# Mutating a minibinder against UPF0587 protein F46B6.12

The target is UPF0587 protein F46B6.12 from Rhabditida.

Target sequence: MPFLALELKCQLKGITDLRPDDTDSFHWHMKLKCTNCGEAPDHWQYVVLNEMLDVPGSRGEANLVEKCKLCGRVNTLTIVEDMFKSYNIEQNEKWQQIAVFDCRGLEPFDFDPRDEWIAKSVETGNAFHEIDLSEKEWVDFDDKAMEAVEISEMSSQFTTIRDPKKK

Starting binder sequence: ESRREKKQRRNRRIIEKIARAAVENGMPRARVIEIFDRLAYRAGLSPEGAAQLQRRLFELFAEEARRQ

Predicted structure:
């Protein structure tokens, strides 16, 4: 019953508090491997916190319910609420946990941040909206601090963690 | 709109912000160039693309100076 943390690592300049603009509607794009048979499709799928699906043969729900095309097992992925965190300049260039997923039969192995990110100026706290990280980098100008602001060298990984609700 | 077109539009919006701020705050030319060089580097512009965008930046600078 593994919980997987999505971690980001990137270099920030002049900005902090990097996070999805609206976690309820944000599209978490991932590639997912079936842990029963190892089938690892190369296409992107996404999950959204405010979209819940019934799990066949269960009273439970999940954000993604998927029957493996190779082995036929029904697998699920659920976003763990209240585990969202911002990427902050205080731990710049280090891995930081952003979100947690309850993965049942699925193993995420790639993440695409796409767009709809928000961050704020270190100098003023003013927000930068509509940050597009599709190329794993971003640049803008902070006209209050009179400085360039940057995100660069972004990478992601998934790390198994203990059940965050049992602490 | 293609990804290339999105980036071009973003880059043009950024140089508009730089020009406006530079005029309003009396930013030295050397400082404007330094900021532009960071932009061009992060945007992955070819030398030709960077030169074209820089020329546009200083055109906007002149336009903004006339407005103020």
């Amino acid at each position: 019953m593994p919980f997987l943390a999505l971690e980001l690592k990137c270099q920030l300049k002049g900005i902090t508090d990097l996070r999805p603009d609206d976690t309820d509607s944000f599209h978490w794009h991932m590639k997912l491997k079936c842990t029963n048979c190892g089938e690892a499709p190369d296409h992107w799928q996404y999950v959204v916190l405010n979209e819940m699906l019934d799990v066949p043969g269960s009273r439970g729900e999940a954000n993604l319910v998927e029957k493996c095309k190779l082995c036929g097992r029904v697998n699920t992925l659920t976003i763990v609420e209240d585990m969202f965190k911002s990427y902050n300049i205080e731990q710049n260039e280090k891995w930081q946990q952003i979100a947690v997923f309850d993965c049942r039969g699925l193993e995420p192995f790639d993440f695409d941040p796409r767009d709809e990110w928000i961050a704020k100026s270190v100098e003023t706290g003013n927000a930068f909206h509509e940050i597009d990280l599709s190329e794993k980098e971003w640049v803008d100008f902070d006209d209050k601090a009179m400085e360039a602001v940057e995100i660069s060298e972004m990478s992601s990984q998934f790390t198994t963690i203990r059940d965050p609700k049992k602490k | 709109e293609s990804r290339r077109e999105k980036k071009q539009r973003r880059n043009r919006r950024i140089i508009e912000k730089i020009a406006r701020a530079a005029v309003e705050n009396g930013m030295p030319r050397a400082r404007v160039i330094e900021i532009f060089d960071r932009l061009a580097y992060r945007a992955g512009l070819s030398p030709e693309g960077a030169a074209q965008l820089q020329r546009r930046l200083f055109e906007l600078f002149a336009e903004e100076a006339r407005r103020q």

Every structure here, and every gain, loss or tie in binding, is computed rather than measured.

## 1. R3->K + K6->R

In the binder's first helix, R3 forms a salt bridge with target E135, while K6 only grazes target D115 and D132. Does R3->K + K6->R help, hurt or make no difference?

It makes little predicted difference, so the starting design stays. K3 rests against E135 and keeps the salt bridge, and R6 pairs with D132. Both mutations conserve positive charge, which may be why this acidic patch accepts either version.

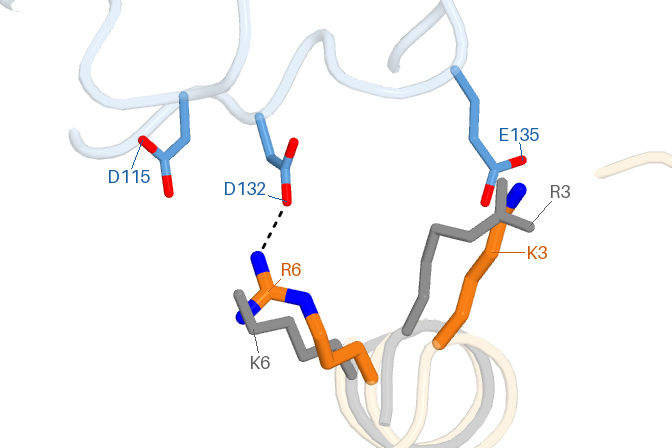
R3->K + K6->R near target D115, D132 and E135, with old side chains gray, new ones orange and target residues blue. Dashes in these pictures mark polar contacts in a single prediction; the description keeps to bonds found in a majority of the models.

## 2. R3->Q

Glutamine removes the charge that lets binder R3 pair with target E135. Is the binder improved by R3->Q?

The prediction says so, and the mutation is carried forward. Q3 only brushes target D132, S134 and E135, so the contacts do not explain the gain. They do suggest that a salt bridge from this position is dispensable.

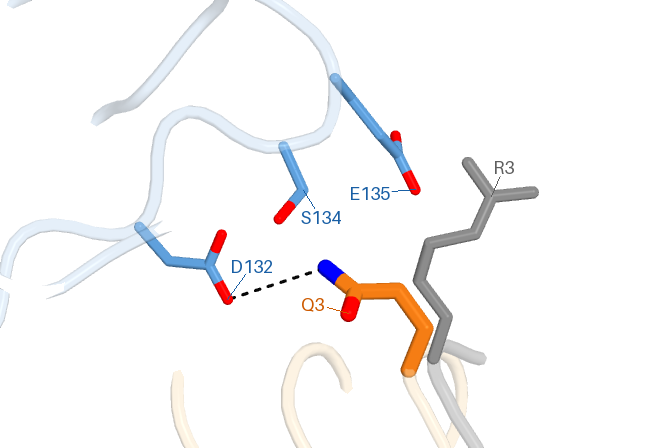
R3->Q beside target D132, S134 and E135.

## 3. I18->M

Binder I18, in the first helix, lies against F141 on a target strand. Is the I18->M variant worth synthesizing if the goal is tighter binding?

Likely yes: it is predicted to bind better and becomes the best design so far. M18 still meets F141, but its surroundings shift. Binder L39 gains contact with F141, and binder K17 and A21 reach target D143. Binder A21 loses its packing with F141, as do binder K7 with target E135 and binder N25 with target M146. Flexible, unbranched methionine may fit around the aromatic ring more comfortably than isoleucine.

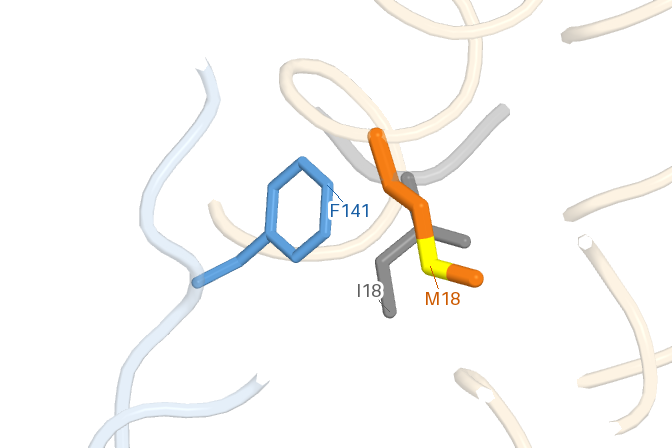
I18->M beside target F141.

## 4. I14->R

Binder I14, a helical turn before M18, rests on target D140. True or false: the I14->R variant and the best design so far bind about equally?

False; the variant is predicted to bind far worse, and I14 stays. The model cannot place this binder reliably, so there are no new contacts to read. Arginine might seem a natural partner for aspartate, but the position probably needs a compact nonpolar group that fits closely against the target strand.

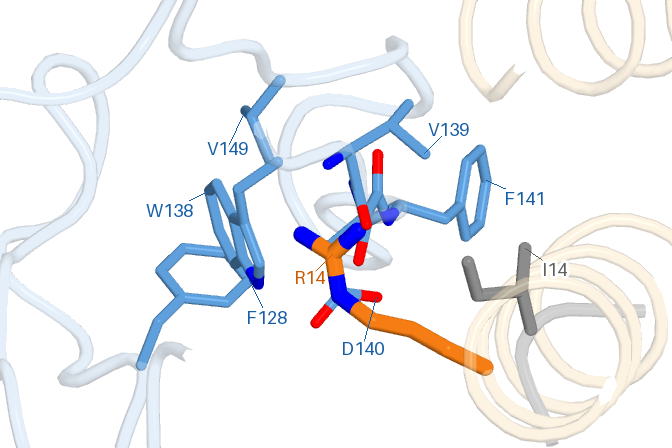
I14->R, overlaid on the earlier design's pose, with target F128, W138, V139, D140, F141 and V149.

## 5. A21->Y

The small side chain of binder A21, in the first helix, touches target D143 and M146. How does A21->Y affect recognition of the target?

Predicted recognition suffers greatly, so alanine is retained. No trustworthy bound arrangement emerges. A plausible reason is that the helix passes too close to the target here to leave room for a tyrosine ring.

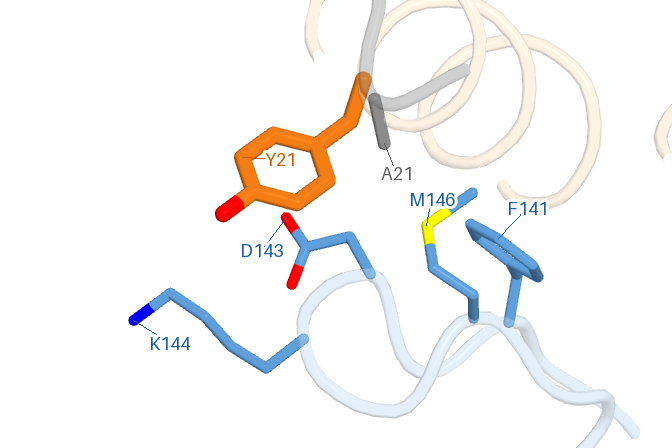
A21->Y, overlaid on the earlier design's pose, with target F141, D143, K144 and M146.

## 6. I14->L

Leucine matches the size and nonpolar character of binder I14, which sits against target D140. Would you rate I14->L as helpful, harmful or neutral?

Harmful, by a large predicted margin, and the variant is set aside. L14 still touches D140, so the contacts leave the loss unexplained. Leucine branches one carbon farther from the backbone than isoleucine, which suggests that exact shape matters here.

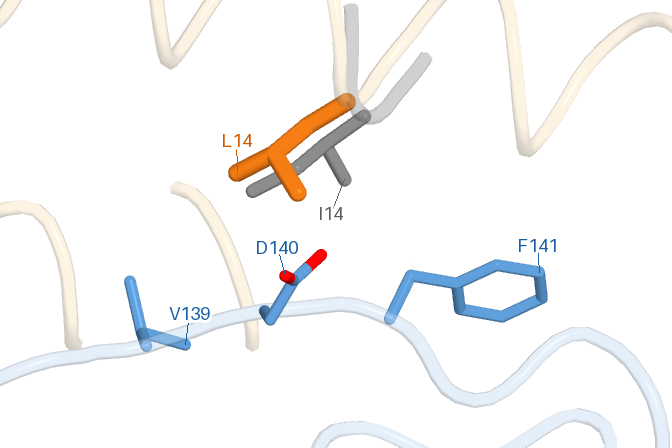
I14->L beside target V139, D140 and F141.

## 7. I14->S + K17->E

Binder I14 leans on target D140. Binder K17 forms a salt bridge with that aspartate, hydrogen-bonds to the backbone of target F141, and lies along F141 and target D143. Is the binder improved by I14->S + K17->E?

It appears not; modelled binding is far worse, and neither mutation is kept. The variant has no dependable position on the target. Serine gives up nonpolar surface, while glutamate would face a like charge and cannot donate lysine's hydrogen bond. Either could be damaging, and this variant cannot separate them.

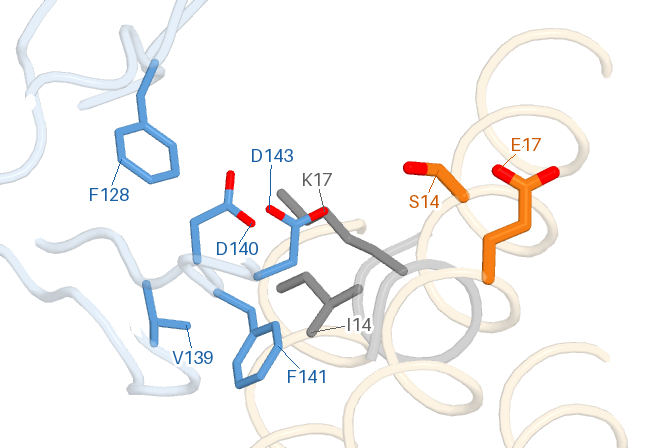
I14->S + K17->E with target F128, V139, D140, F141 and D143.

## 8. L39->I

In the binder's second helix, L39 contacts target F141 and A148. For tighter binding, is the L39->I variant worth making?

Probably so: predicted binding improves, and I39 joins Q3 and M18 in the best design so far. It keeps both partners and adds target V139. Nearby, binder R38 settles against target E150 and binder R42 against target S152. Branching nearer the backbone seems to suit this nonpolar patch of the target's strands.

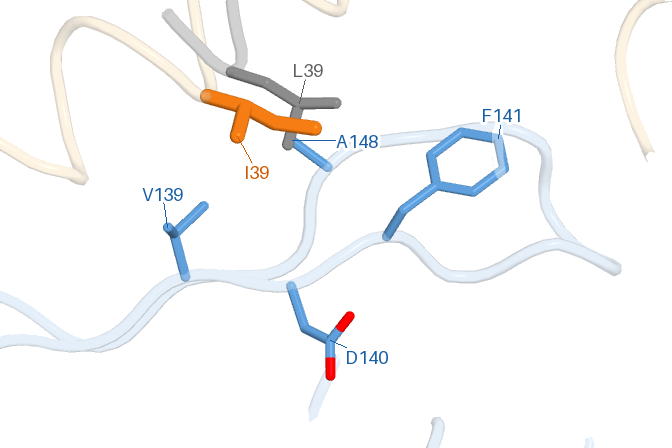
L39->I among target V139, D140, F141 and A148.

## 9. R38->Q

Binder R38, in the second helix, lies against target E150 and forms a salt bridge with it, but is also near the positive charge of target K13. True or false: R38->Q leaves binding about where it is?

True, according to the prediction, so R38 remains. Q38 hydrogen-bonds to K13 and gives up E150. Relief from charge repulsion may roughly cancel the cost of the lost salt bridge.

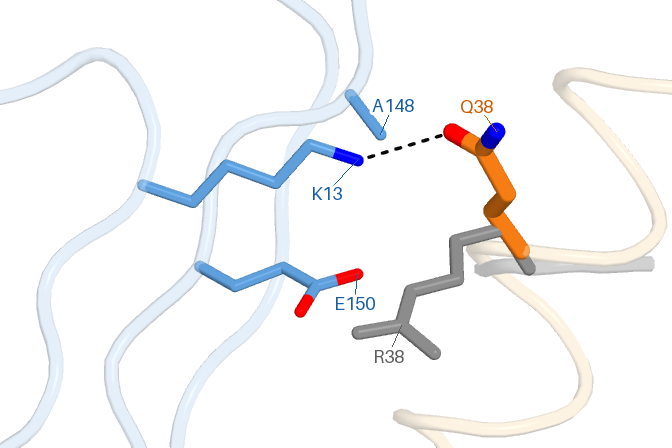
R38->Q with target K13, A148 and E150.

## 10. I14->L in the presence of I39

Binder I14 still rests on target D140, now with I39 in the second helix. What does I14->L do to recognition in this setting?

Predicted recognition suffers, though the drop is smaller than in variant 6, and I14 stays. L14 touches target D140 and F141, and binder R10 gains a hydrogen bond to the backbone of target V139. These added contacts do not account for a loss. Isoleucine's shape apparently fits better in both backgrounds.

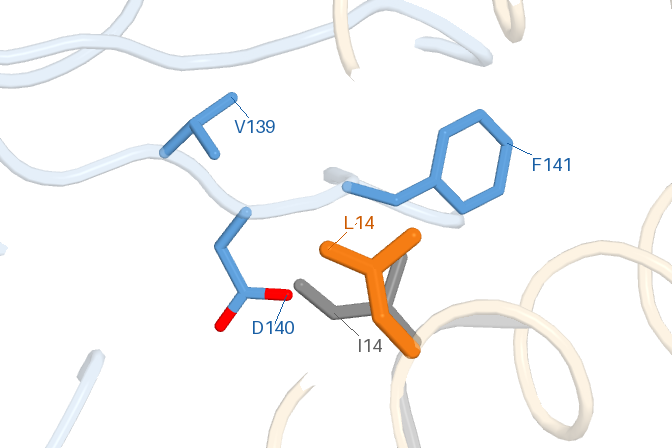
I14->L next to target V139, D140 and F141.

## 11. N25->V

Binder N25, late in the first helix, lies against target M146. Does N25->V help, hurt or leave binding alone?

The computed effect is neutral, and N25 is kept. V25 only skims M146, and the salt bridge between binder R13 and target D140 disappears. A nonpolar side chain should suit methionine, but valine may make too little contact to benefit.

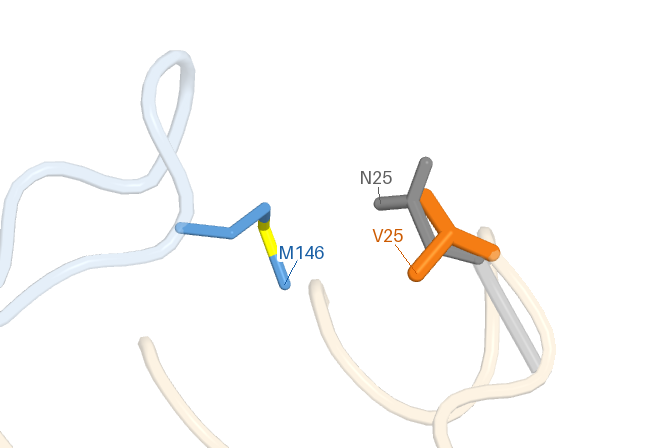
N25->V beside target M146.

## 12. Q3->S

Binder Q3 has only glancing contact with target D132 and S134. Does shortening it with Q3->S improve the binder?

It appears not; predicted binding hardly changes, so Q3 stays. S3 just reaches target E135. Both side chains are polar, uncharged and marginal to the interface, which probably makes them interchangeable.

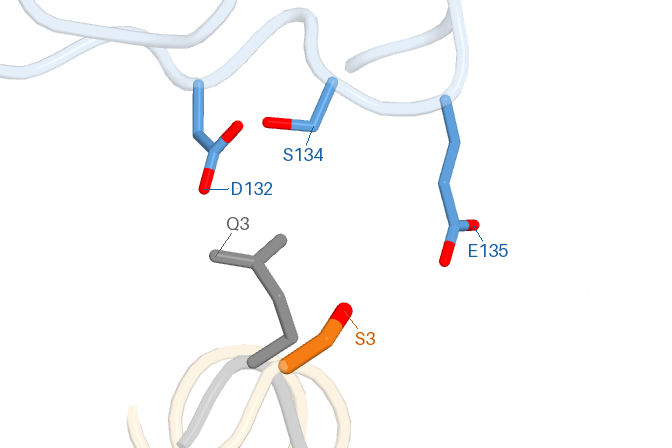
Q3->S near target D132, S134 and E135.

## 13. R10->H + F61->I

Binder R10, in the first helix, lightly brushes target W138 and V139. Binder F61, in the third helix, has no lasting contact with the target. Is R10->H + F61->I worth synthesizing for tighter binding?

Likely yes: it is expected to bind better, and both mutations are carried forward. H10 hydrogen-bonds to the backbone of V139 and rests against target D140, while I61 still makes no steady contact. Binder R13 loses its salt bridge to D140, and binder I39 its contact with target F141. Histidine's hold on the strand is a tempting explanation, but I61 could act through the binder's own fold, and neither mutation is tested alone.

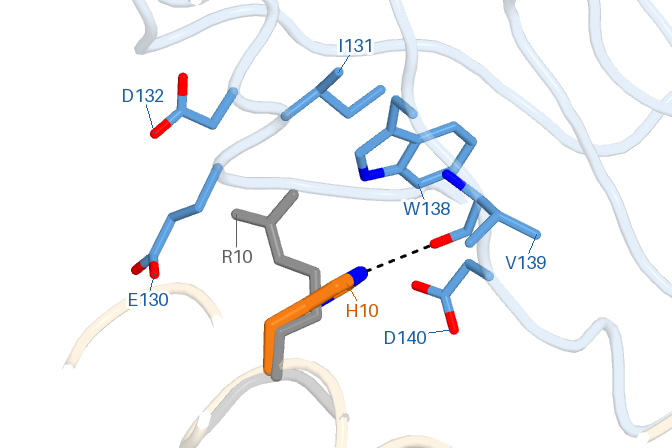
R10->H with target E130, I131, D132, W138, V139 and D140.

## 14. A43->L

Binder A43, in the second helix, scarcely reaches target V139. True or false: the A43->L variant binds about as well as the best design so far?

True; the two are predicted to bind about equally, and A43 remains. L43 sits against V139. Binder R9 gains a salt bridge with target E130, binder I39 regains target F141, and binder A21 trades target M146 for D143. Binder R42 loses target S152. The larger side chain seems to redistribute contacts without improving the overall fit.

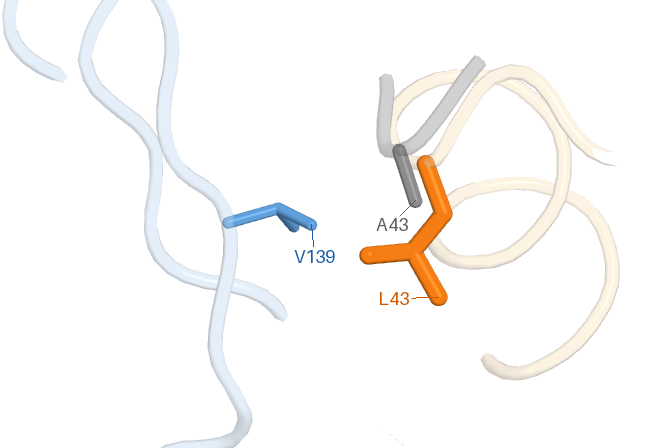
A43->L beside target V139.

## 15. N25->L

Binder N25 touches target M146, and leucine offers a longer nonpolar side chain than valine. How does N25->L change recognition?

Modelled recognition looks essentially the same, so N25 stays. L25 contacts M146 and binder I39 picks up target F141, but binder A21 loses M146. Together with N25->V, this suggests that extra nonpolar character here brings little net benefit.

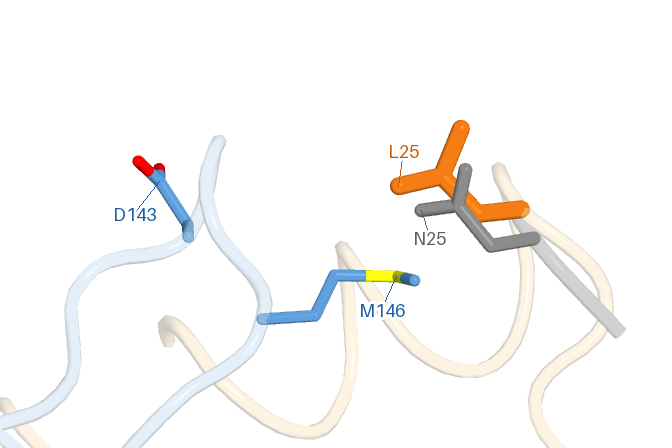
N25->L near target D143 and M146.

## 16. K7->R

Binder K7, in the first helix, forms a salt bridge with target E135. Is K7->R helpful, harmful or neutral?

Neutral in the prediction, and K7 is retained. R7 makes the same salt bridge, so either positive side chain seems to serve this loop glutamate.

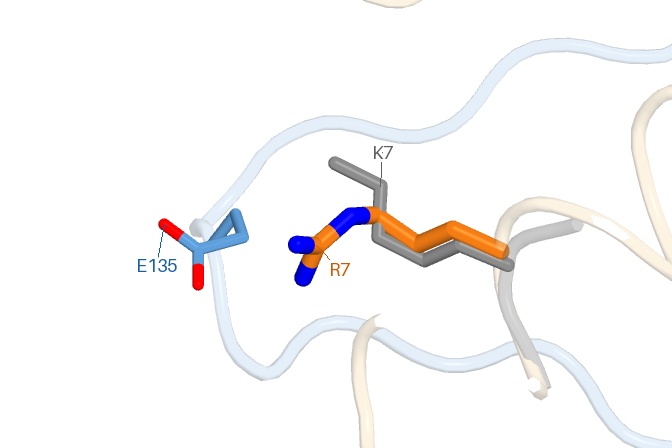
K7->R beside target E135.

## What this target wants from a binder

The best design overall is variant 13, which carries R3->Q + R10->H + I18->M + L39->I + F61->I. It is predicted to bind far better than the starting design, and its interface is modelled with confidence.

Final binder sequence: ESQREKKQRHNRRIIEKMARAAVENGMPRARVIEIFDRIAYRAGLSPEGAAQLQRRLFELIAEEARRQ

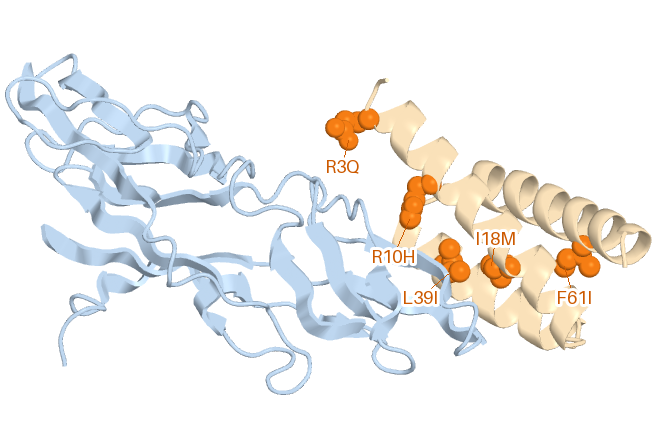
The whole final complex, with the target pale blue, the binder pale orange and side chains that differ from the start as orange spheres.

The predictions favor a closely fitted nonpolar surface over target V139, F141, M146 and A148. On the binder, that means isoleucine rather than leucine at 14 and 39, methionine at 18 and a small residue at 21. Binder I35 and M27, never varied, complete the cover over F141 and M146.

Polar contacts surround this core. Binder H10 and K17 hydrogen-bond to the target backbone at V139 and F141, and K17 also pairs with target D140, although positions 10 and 17 change only alongside other mutations. Other positive binder side chains meet the target's acids: K7 with E135, R31 with E147, and R38 and R42 with E150. Yet a salt bridge is no guarantee of a gain, since the predictions prefer an uncharged polar residue at binder position 3 and accept glutamine at 38.

Adding nonpolar surface at binder position 25 or 43 brings no predicted advantage. The changes the predictions disfavor are arginine or leucine at 14, a bulky ring at 21, and serine at 14 combined with a negative charge at 17.